An arginine on a helix of the KTSC domain-containing protein from Dawidia soli marked the site addressed by a 120-residue nanobody. Every structure and binding effect reported here came from computation, and none from experiment.

Target sequence: MDRYKNLQGNSGITSYSIERDSIIVAFKGGHTYKYNHAITGKEHVQNMKTLAREGRGLSTYISRYVKDLYAEQVS

Starting nanobody sequence: QVQLQESGGGLVQPGGSLRLSCAASGSIDEDWLMGWYRQAPGKQREQVATILGETIPIYADSVKGRFTISRDNAKNTVYLQMNSLKPEDTAVYYCNAFRATGRFKVLESWGQGTQVTVSS

This is the structural model for those sequences.
């Protein structure tokens, strides 16, 4: 898991992990979700990877466009 | 608190163009999603175009190739260039600013709307 930079300082995302067809996102409070091409969609996963690497906007993107479309809750 | 002020609406012929502007006041940064929604009489409000930061636009299928969203974070302003306008684009267009901290904690603001009318 890589640390989310949280460049604006107000995100509840703590870390992420990028895989070929998925991204894993961890939130404050210990909840972690996997988002993949099959369930979440390739374009969403690609956008989420971009935002995760940049350290900005990921929580906003998930809340508006992805919502509960995760492949699994890891923790 | 974010306040939004739209401008640029009006009456235009089919095939014409308009450019909408939305100026934001308050603390807007790259964690904020900004964009445009529209509502025609008797219909539900629908997303038209949104942009996260300056680089990730998302468009409704009905406007792809005709509308372009852009954002100037230095001016806290988002723009909608509307080309090849059709009568079905007639609606009140609302600016929206949206931000989430976690999965469920959100901040959202709406403008008062600007009328766009496409009629011969």
């Amino acid at each position: 898991m890589d640390r989310y930079k949280n460049l604006q300082g107000n995100s509840g995302i703590t870390s992420y992990s990028i895989e070929r067809d998925s991204i894993i996102v961890a939130f404050k409070g210990g909840h972690t979700y996997k988002y993949n091409h099959a369930i979440t969609g390739k374009e969403h996963v690609q956008n989420m990877k971009t935002l995760a690497r940049e350290g900005r906007g990921l929580s906003t993107y998930i809340s508006r466009y992805v919502k509960d479309l995760y492949a699994e809750q890891v923790s | 608190q974010v306040q939004l002020q739209e401008s640029g609406g009006g009456l235009v012929q089919p095939g014409g163009s308009l450019r909408l502007s939305c100026a934001a006041s308050g603390s807007i940064d790259e964690d904020w999603l900004m964009g445009w929604y529209r509502q025609a009489p008797g219909k539900q409000r629908e997303q038209v175009a949104t942009i996260l930061g300056e680089t990730i636009p998302i468009y409704a299928d009905s406007v792809k190739g005709r509308f372009t969203i852009s954002r100037d974070n230095a001016k806290n302003t988002v723009y909608l260039q509307m080309n090849s306008l059709k009568p079905e684009d007639t609606a009140v267009y609302y600016c929206n600013a949206f931000r989430a901290t976690g999965r469920f904690k959100v901040l959202e603001s709406w403008g008062q709307g600007t009328q766009v009318t496409v009629s011969s």

Residues were numbered sequentially along each chain, not by an antibody scheme. That arginine, target R64, paired with binder E108, hydrogen-bonded to binder Y37 and lay against binder L33 and F98. Binder L52, I56 and I58 covered a patch including target L51, Y61 and Y65, while CDR1 and CDR3 reached the neighboring loops. All mutations were made in the binder, each design being built on the baseline, the best sequence up to that point.

The predicted affinity conferred by L33T+T50F fell far below that of the baseline. Binder L33 had rested against target R64 and Y65, and binder T50 had hydrogen-bonded to that tyrosine. Threonine offers less nonpolar surface than leucine and phenylalanine lacks a hydroxyl, but no reliable pose emerged to show which mattered.

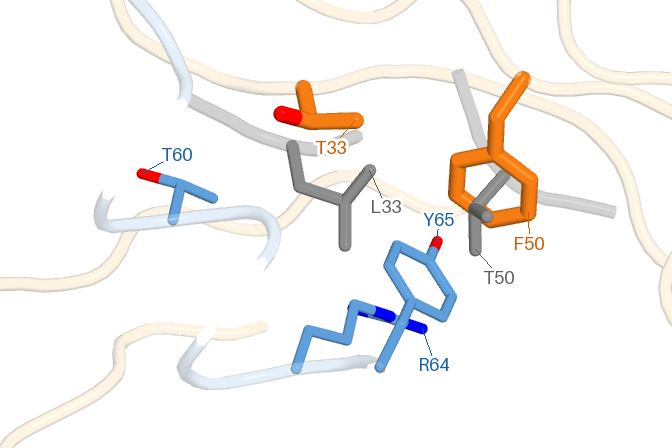
L33T+T50F near target T60, R64 and Y65, with old side chains in gray, new ones in orange and target residues in blue. These views use one predicted model apiece and draw its polar contacts as dashes; only those that persist from model to model count as bonds in the text.

The binder carrying L33F+T101S underperformed the baseline in predicted binding. Binder F33 kept the leucine's contacts and added target T60 and Y61, while binder S101 retained the backbone hydrogen bonds to target G12 and S59. These contacts did not explain the decline, although the ring may have fitted less comfortably than leucine.

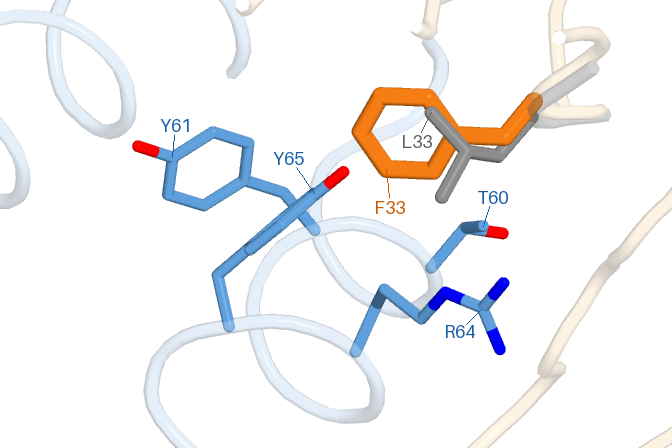
L33F near target T60, Y61, R64 and Y65.

L33Y+T50Y was expected to weaken the complex greatly. The leucine and threonine that had met target Y65 both became bulky rings, and again no pose could be trusted. Since binder F33 had still allowed a pose, crowding by an aromatic residue at binder position 50 was a plausible common cause, though it was never tested alone.

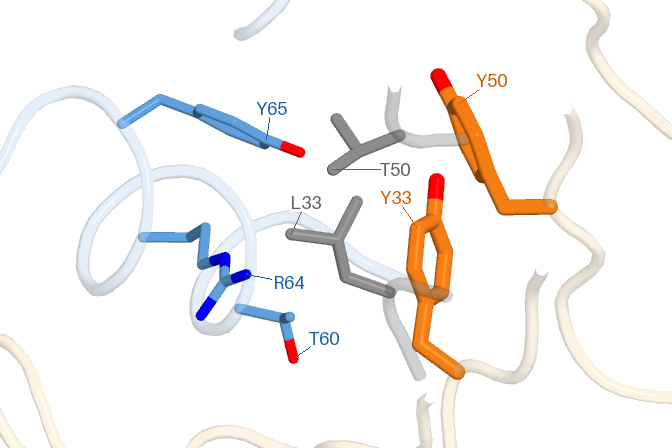
L33Y+T50Y near target T60, R64 and Y65.

The computed affinity with A100M+R103S roughly equaled that of the baseline. In CDR3, M100 kept its backbone hydrogen bond to target T60 and added packing against target S59 and S63. Binder S103 gave up the arginine's contacts with target F27 and Y33 and its salt bridge to target D68. New backbone bonds from binder G102 to target N10 and G12 may have helped offset this.

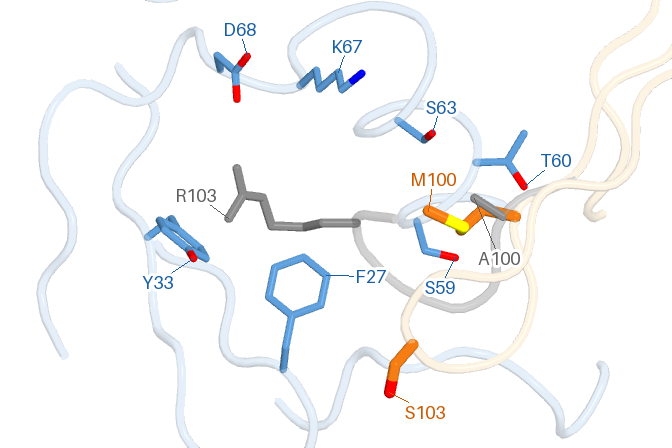
A100M+R103S near target F27, Y33, S59, T60, S63 and D68.

With A100T+T101S, the binder approximately matched the baseline in predicted binding. Binder T100 added a hydrogen bond to target S59, whereas binder S101 lost its bonds to target G12 and S59. Binder G102 took over the backbone pairing with target G12, suggesting that the CDR3 tip could attach in more than one way.

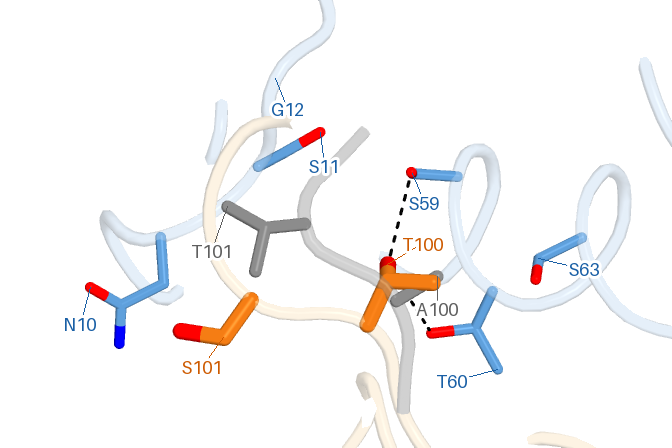
A100T+T101S near target N10, G12, S59 and T60.

E30K+I58V was predicted to weaken the complex. In CDR1, lysine replaced the salt bridge to target R56 with two nearby positive charges. Binder D31 paired with that arginine instead and lost its hydrogen bonds to target G57 and T60. Binder V58 still contacted target Y61 and Y65, so the charge reversal seemed the likelier cause.

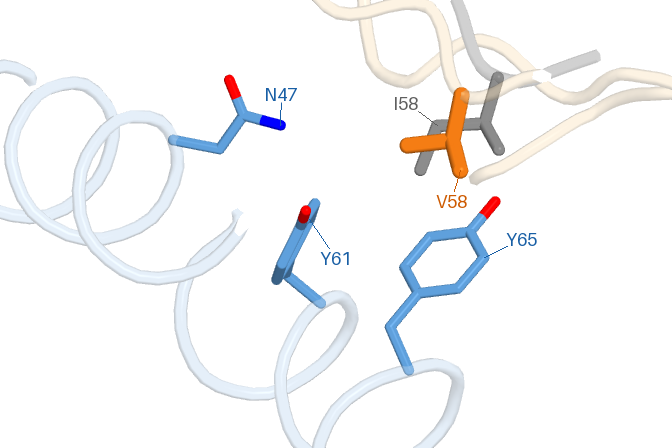
I58V near target N47, Y61 and Y65.

The modelled affinity conferred by R99V+V106L exceeded that of the baseline, and both mutations were carried forward. Binder V99 gave up the arginine's contact with target N10 and only grazed target T60. Binder V106 had scarcely reached target S63, but the longer leucine lay against target T60, S63 and R64. Fuller coverage of this helix offered one explanation, although removing a positive charge near an arginine-rich site may also have helped.

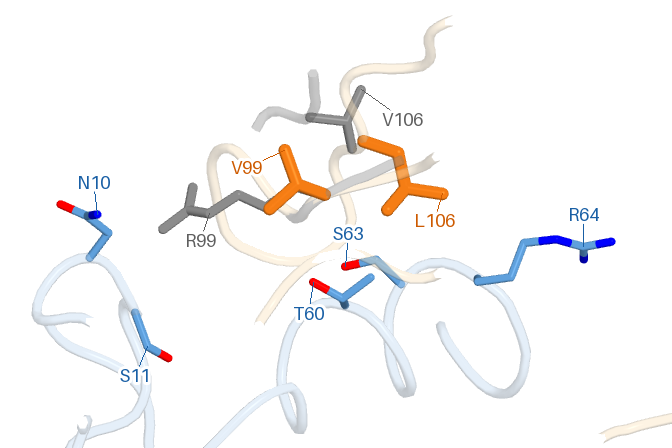
R99V+V106L near target N10, T60, S63 and R64.

The binder bearing F98L+A100L fell far short of the new baseline in predicted binding. Binder L98 still touched target R64, and binder L100 kept the backbone bond to target T60, but binder D31 lost its bonds to target G57 and T60. Position 100 had earlier accommodated methionine and threonine, which cast more suspicion on the loss of the ring, a flat surface well suited to lying against arginine.

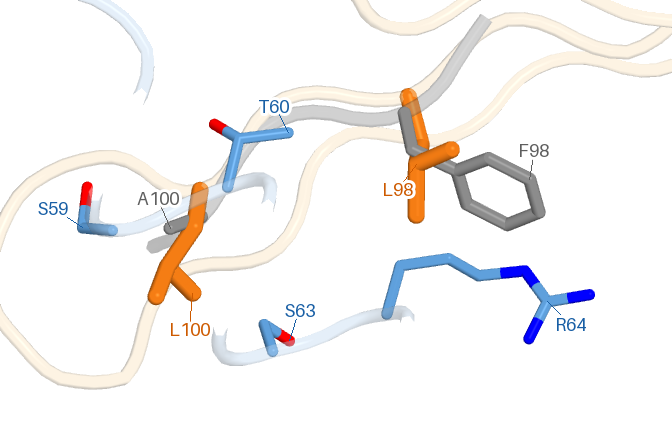
F98L+A100L near target S59, T60, S63 and R64.

D29G+F98I was expected to loosen the complex. Binder G29 kept little of the aspartate's contact with target Q8, and binder I98 only brushed target T60 and R64, whereas phenylalanine had sat against the arginine. Binder D31 also lost its bond to target G57. Either mutation could have been responsible.

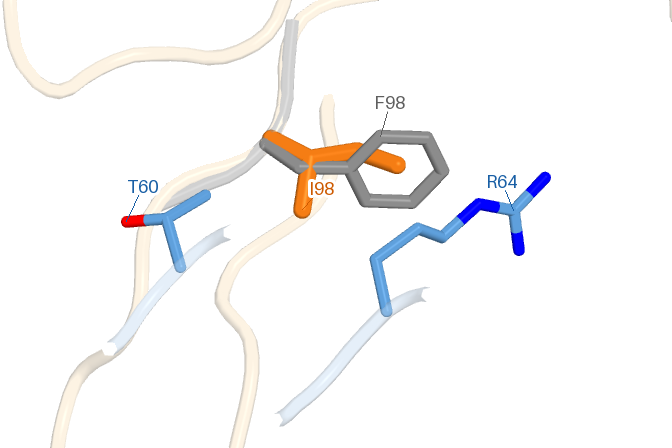
F98I near target T60 and R64.

The predicted affinity with D29T+F104I trailed the baseline by a wide margin. Binder T29 made only marginal contact with target Q8. Binder F104 had lain against target Y33, I62 and K67 and formed a backbone bond to target S63, but isoleucine kept only a faint contact with the serine. The shorter, branched side chain apparently could not span this largely nonpolar surface, though its effect was not separated from that of D29T.

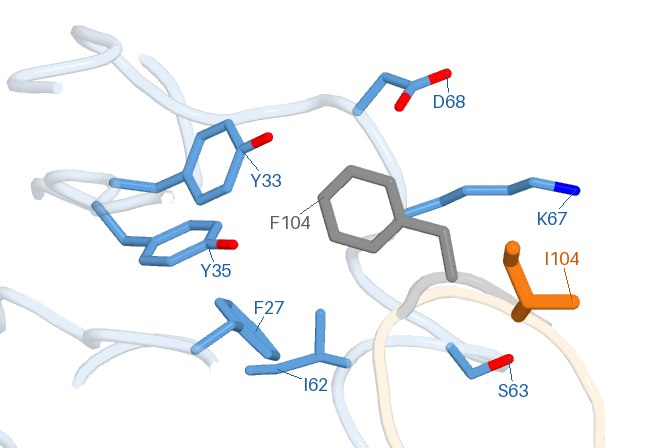
F104I near target Y33, I62, S63 and K67.

The binder carrying D31I+L106D was computed to bind far less well than the baseline, and it had no dependable pose. Binder D31 had contacted target Q8 and hydrogen-bonded to the backbone of target G57, which an isoleucine side chain cannot do. Aspartate at binder position 106 put a charge where leucine had covered target T60, S63 and R64. The possibility of pairing with that arginine evidently did not rescue the design.

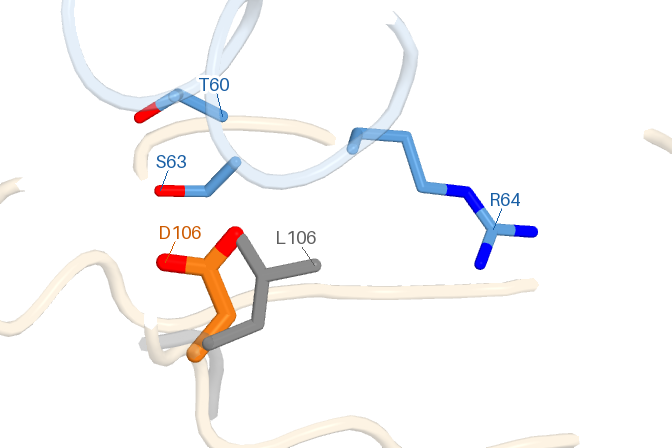
L106D near target T60, S63 and R64.

I56V+G102E was predicted to strengthen the complex, and this design became the baseline. In CDR2, V56 contacted target N47, T50 and L51, as isoleucine had. Binder G102 had skimmed target S59 and S63, while glutamate lay loosely near target N10, G12 and K28. Elsewhere, binder T55 gained packing and a hydrogen bond with target E54. The smaller valine may have let CDR2 settle, or the glutamate may have been drawn toward the lysine.

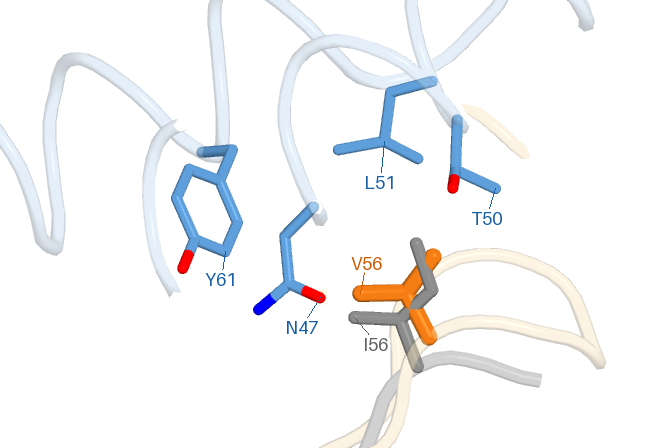
I56V near target N47, T50, L51 and Y61.

The computed affinity conferred by V56I+E102S was lower than that of the baseline. The restored isoleucine touched target N47 and L51 but not T50, and binder T55 lost its contacts with target E54. Binder S102 formed a backbone bond to target S59 but lacked the negative charge. The result supported the valine and glutamate as a pair, without distinguishing between them.

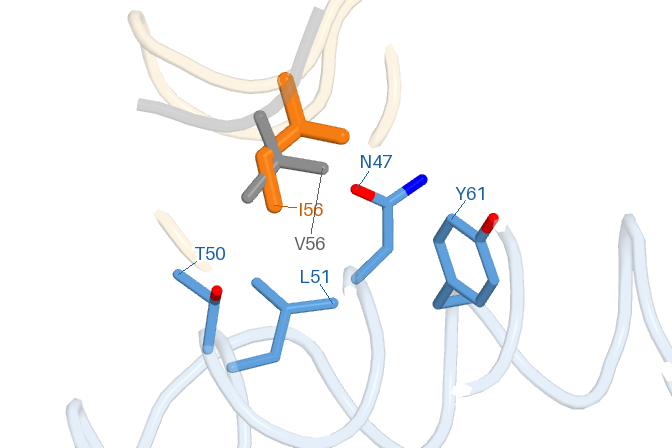
V56I near target N47, T50, L51 and Y61.

With D29T+N96H, the binder greatly underperformed the baseline in predicted binding. Binder T29 preserved the contact with target Q8, while binder H96 lost the asparagine's slight contact with target R64. Binder E108 also lost its salt bridge to that arginine, despite a new one between binder E102 and target K28. Histidine may have disturbed the arginine's surroundings, though D29T could also have contributed.

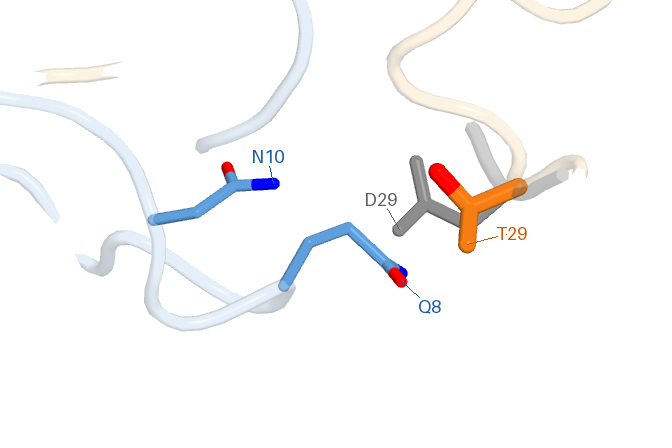
D29T near target Q8 and N10.

G53P+F98R was expected to destabilize the complex severely, and the pose shifted. Binder F98 had covered target T60, S63 and R64, whereas arginine touched only R64, with probable repulsion between the charges. Binder P53 brushed target L51 where glycine had brushed target R56, and its rigid backbone may have distorted CDR2, in which L52 lost target T60 and T55 lost target E54.

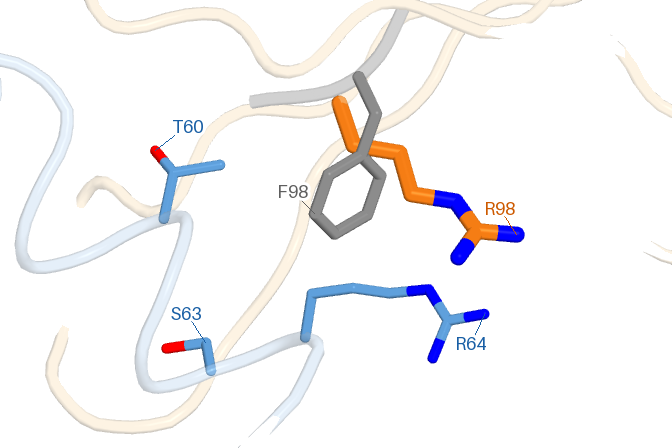
F98R near target T60, S63 and R64.

The modelled affinity with D29T+V99T lay far below that of the baseline. Binder T29 exchanged packing for a hydrogen bond to target Q8, and binder T99 bonded to target T60, which valine had only grazed. However, binder D31 lost its bonds to target G57 and T60, so the added hydroxyls may have displaced better interactions. Every design containing D29T was predicted to bind much less well, although each included a second mutation.

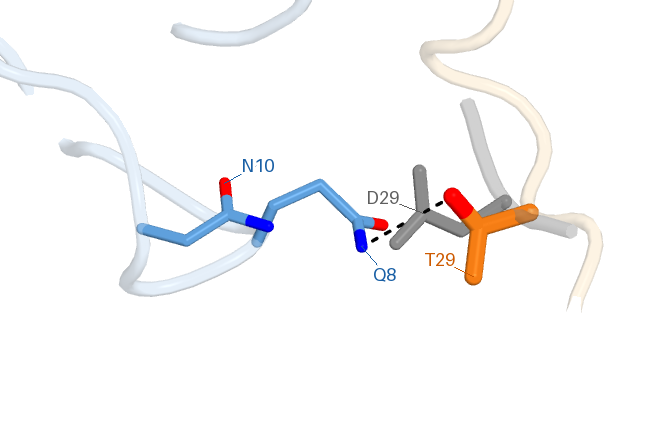
D29T near target Q8 and N10.

The best design overall carried I56V+R99V+G102E+V106L. It had a confidently modelled interface and was predicted to bind far better than the starting nanobody.

Final nanobody sequence: QVQLQESGGGLVQPGGSLRLSCAASGSIDEDWLMGWYRQAPGKQREQVATILGETVPIYADSVKGRFTISRDNAKNTVYLQMNSLKPEDTAVYYCNAFVATERFKLLESWGQGTQVTVSS

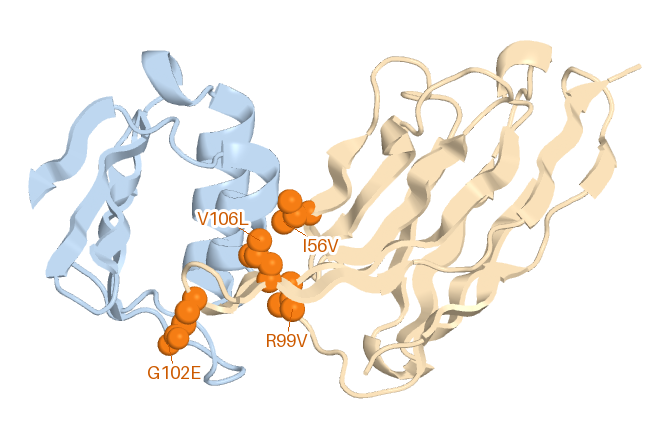
The whole final complex, with the target in pale blue, the binder in pale orange and side chains that differ from the start as orange spheres.

Taken together, the predictions favored surrounding target R64 with an aromatic ring at binder position 98, leucine at 33, a hydrogen-bonding tyrosine at 37 and an acid at 108. The target patch around L51, Y61 and Y65 suited the binder's aliphatic L52, V56 and I58, with its small, polar T50 bonding to the last tyrosine and its T55 to target E54. An acidic CDR1 was preferred, with D29 against target Q8, E30 paired with target R56, and D31 bonded to target G57 and T60. In CDR3, the better designs combined V99 with L106, kept F104 and preserved backbone bonding to the target, while positions 100, 101 and 103 tolerated some change.

Because mutations came in pairs, these preferences remained inferences. The predictions disfavored positive charge facing target R56 or R64, aromatic residues at binder positions 33 and 50, and replacement of binder D29, F98 or F104. Added hydrogen bonds were no guide to predicted improvement when the existing bonds of binder D31 or the salt bridge of binder E108 were lost.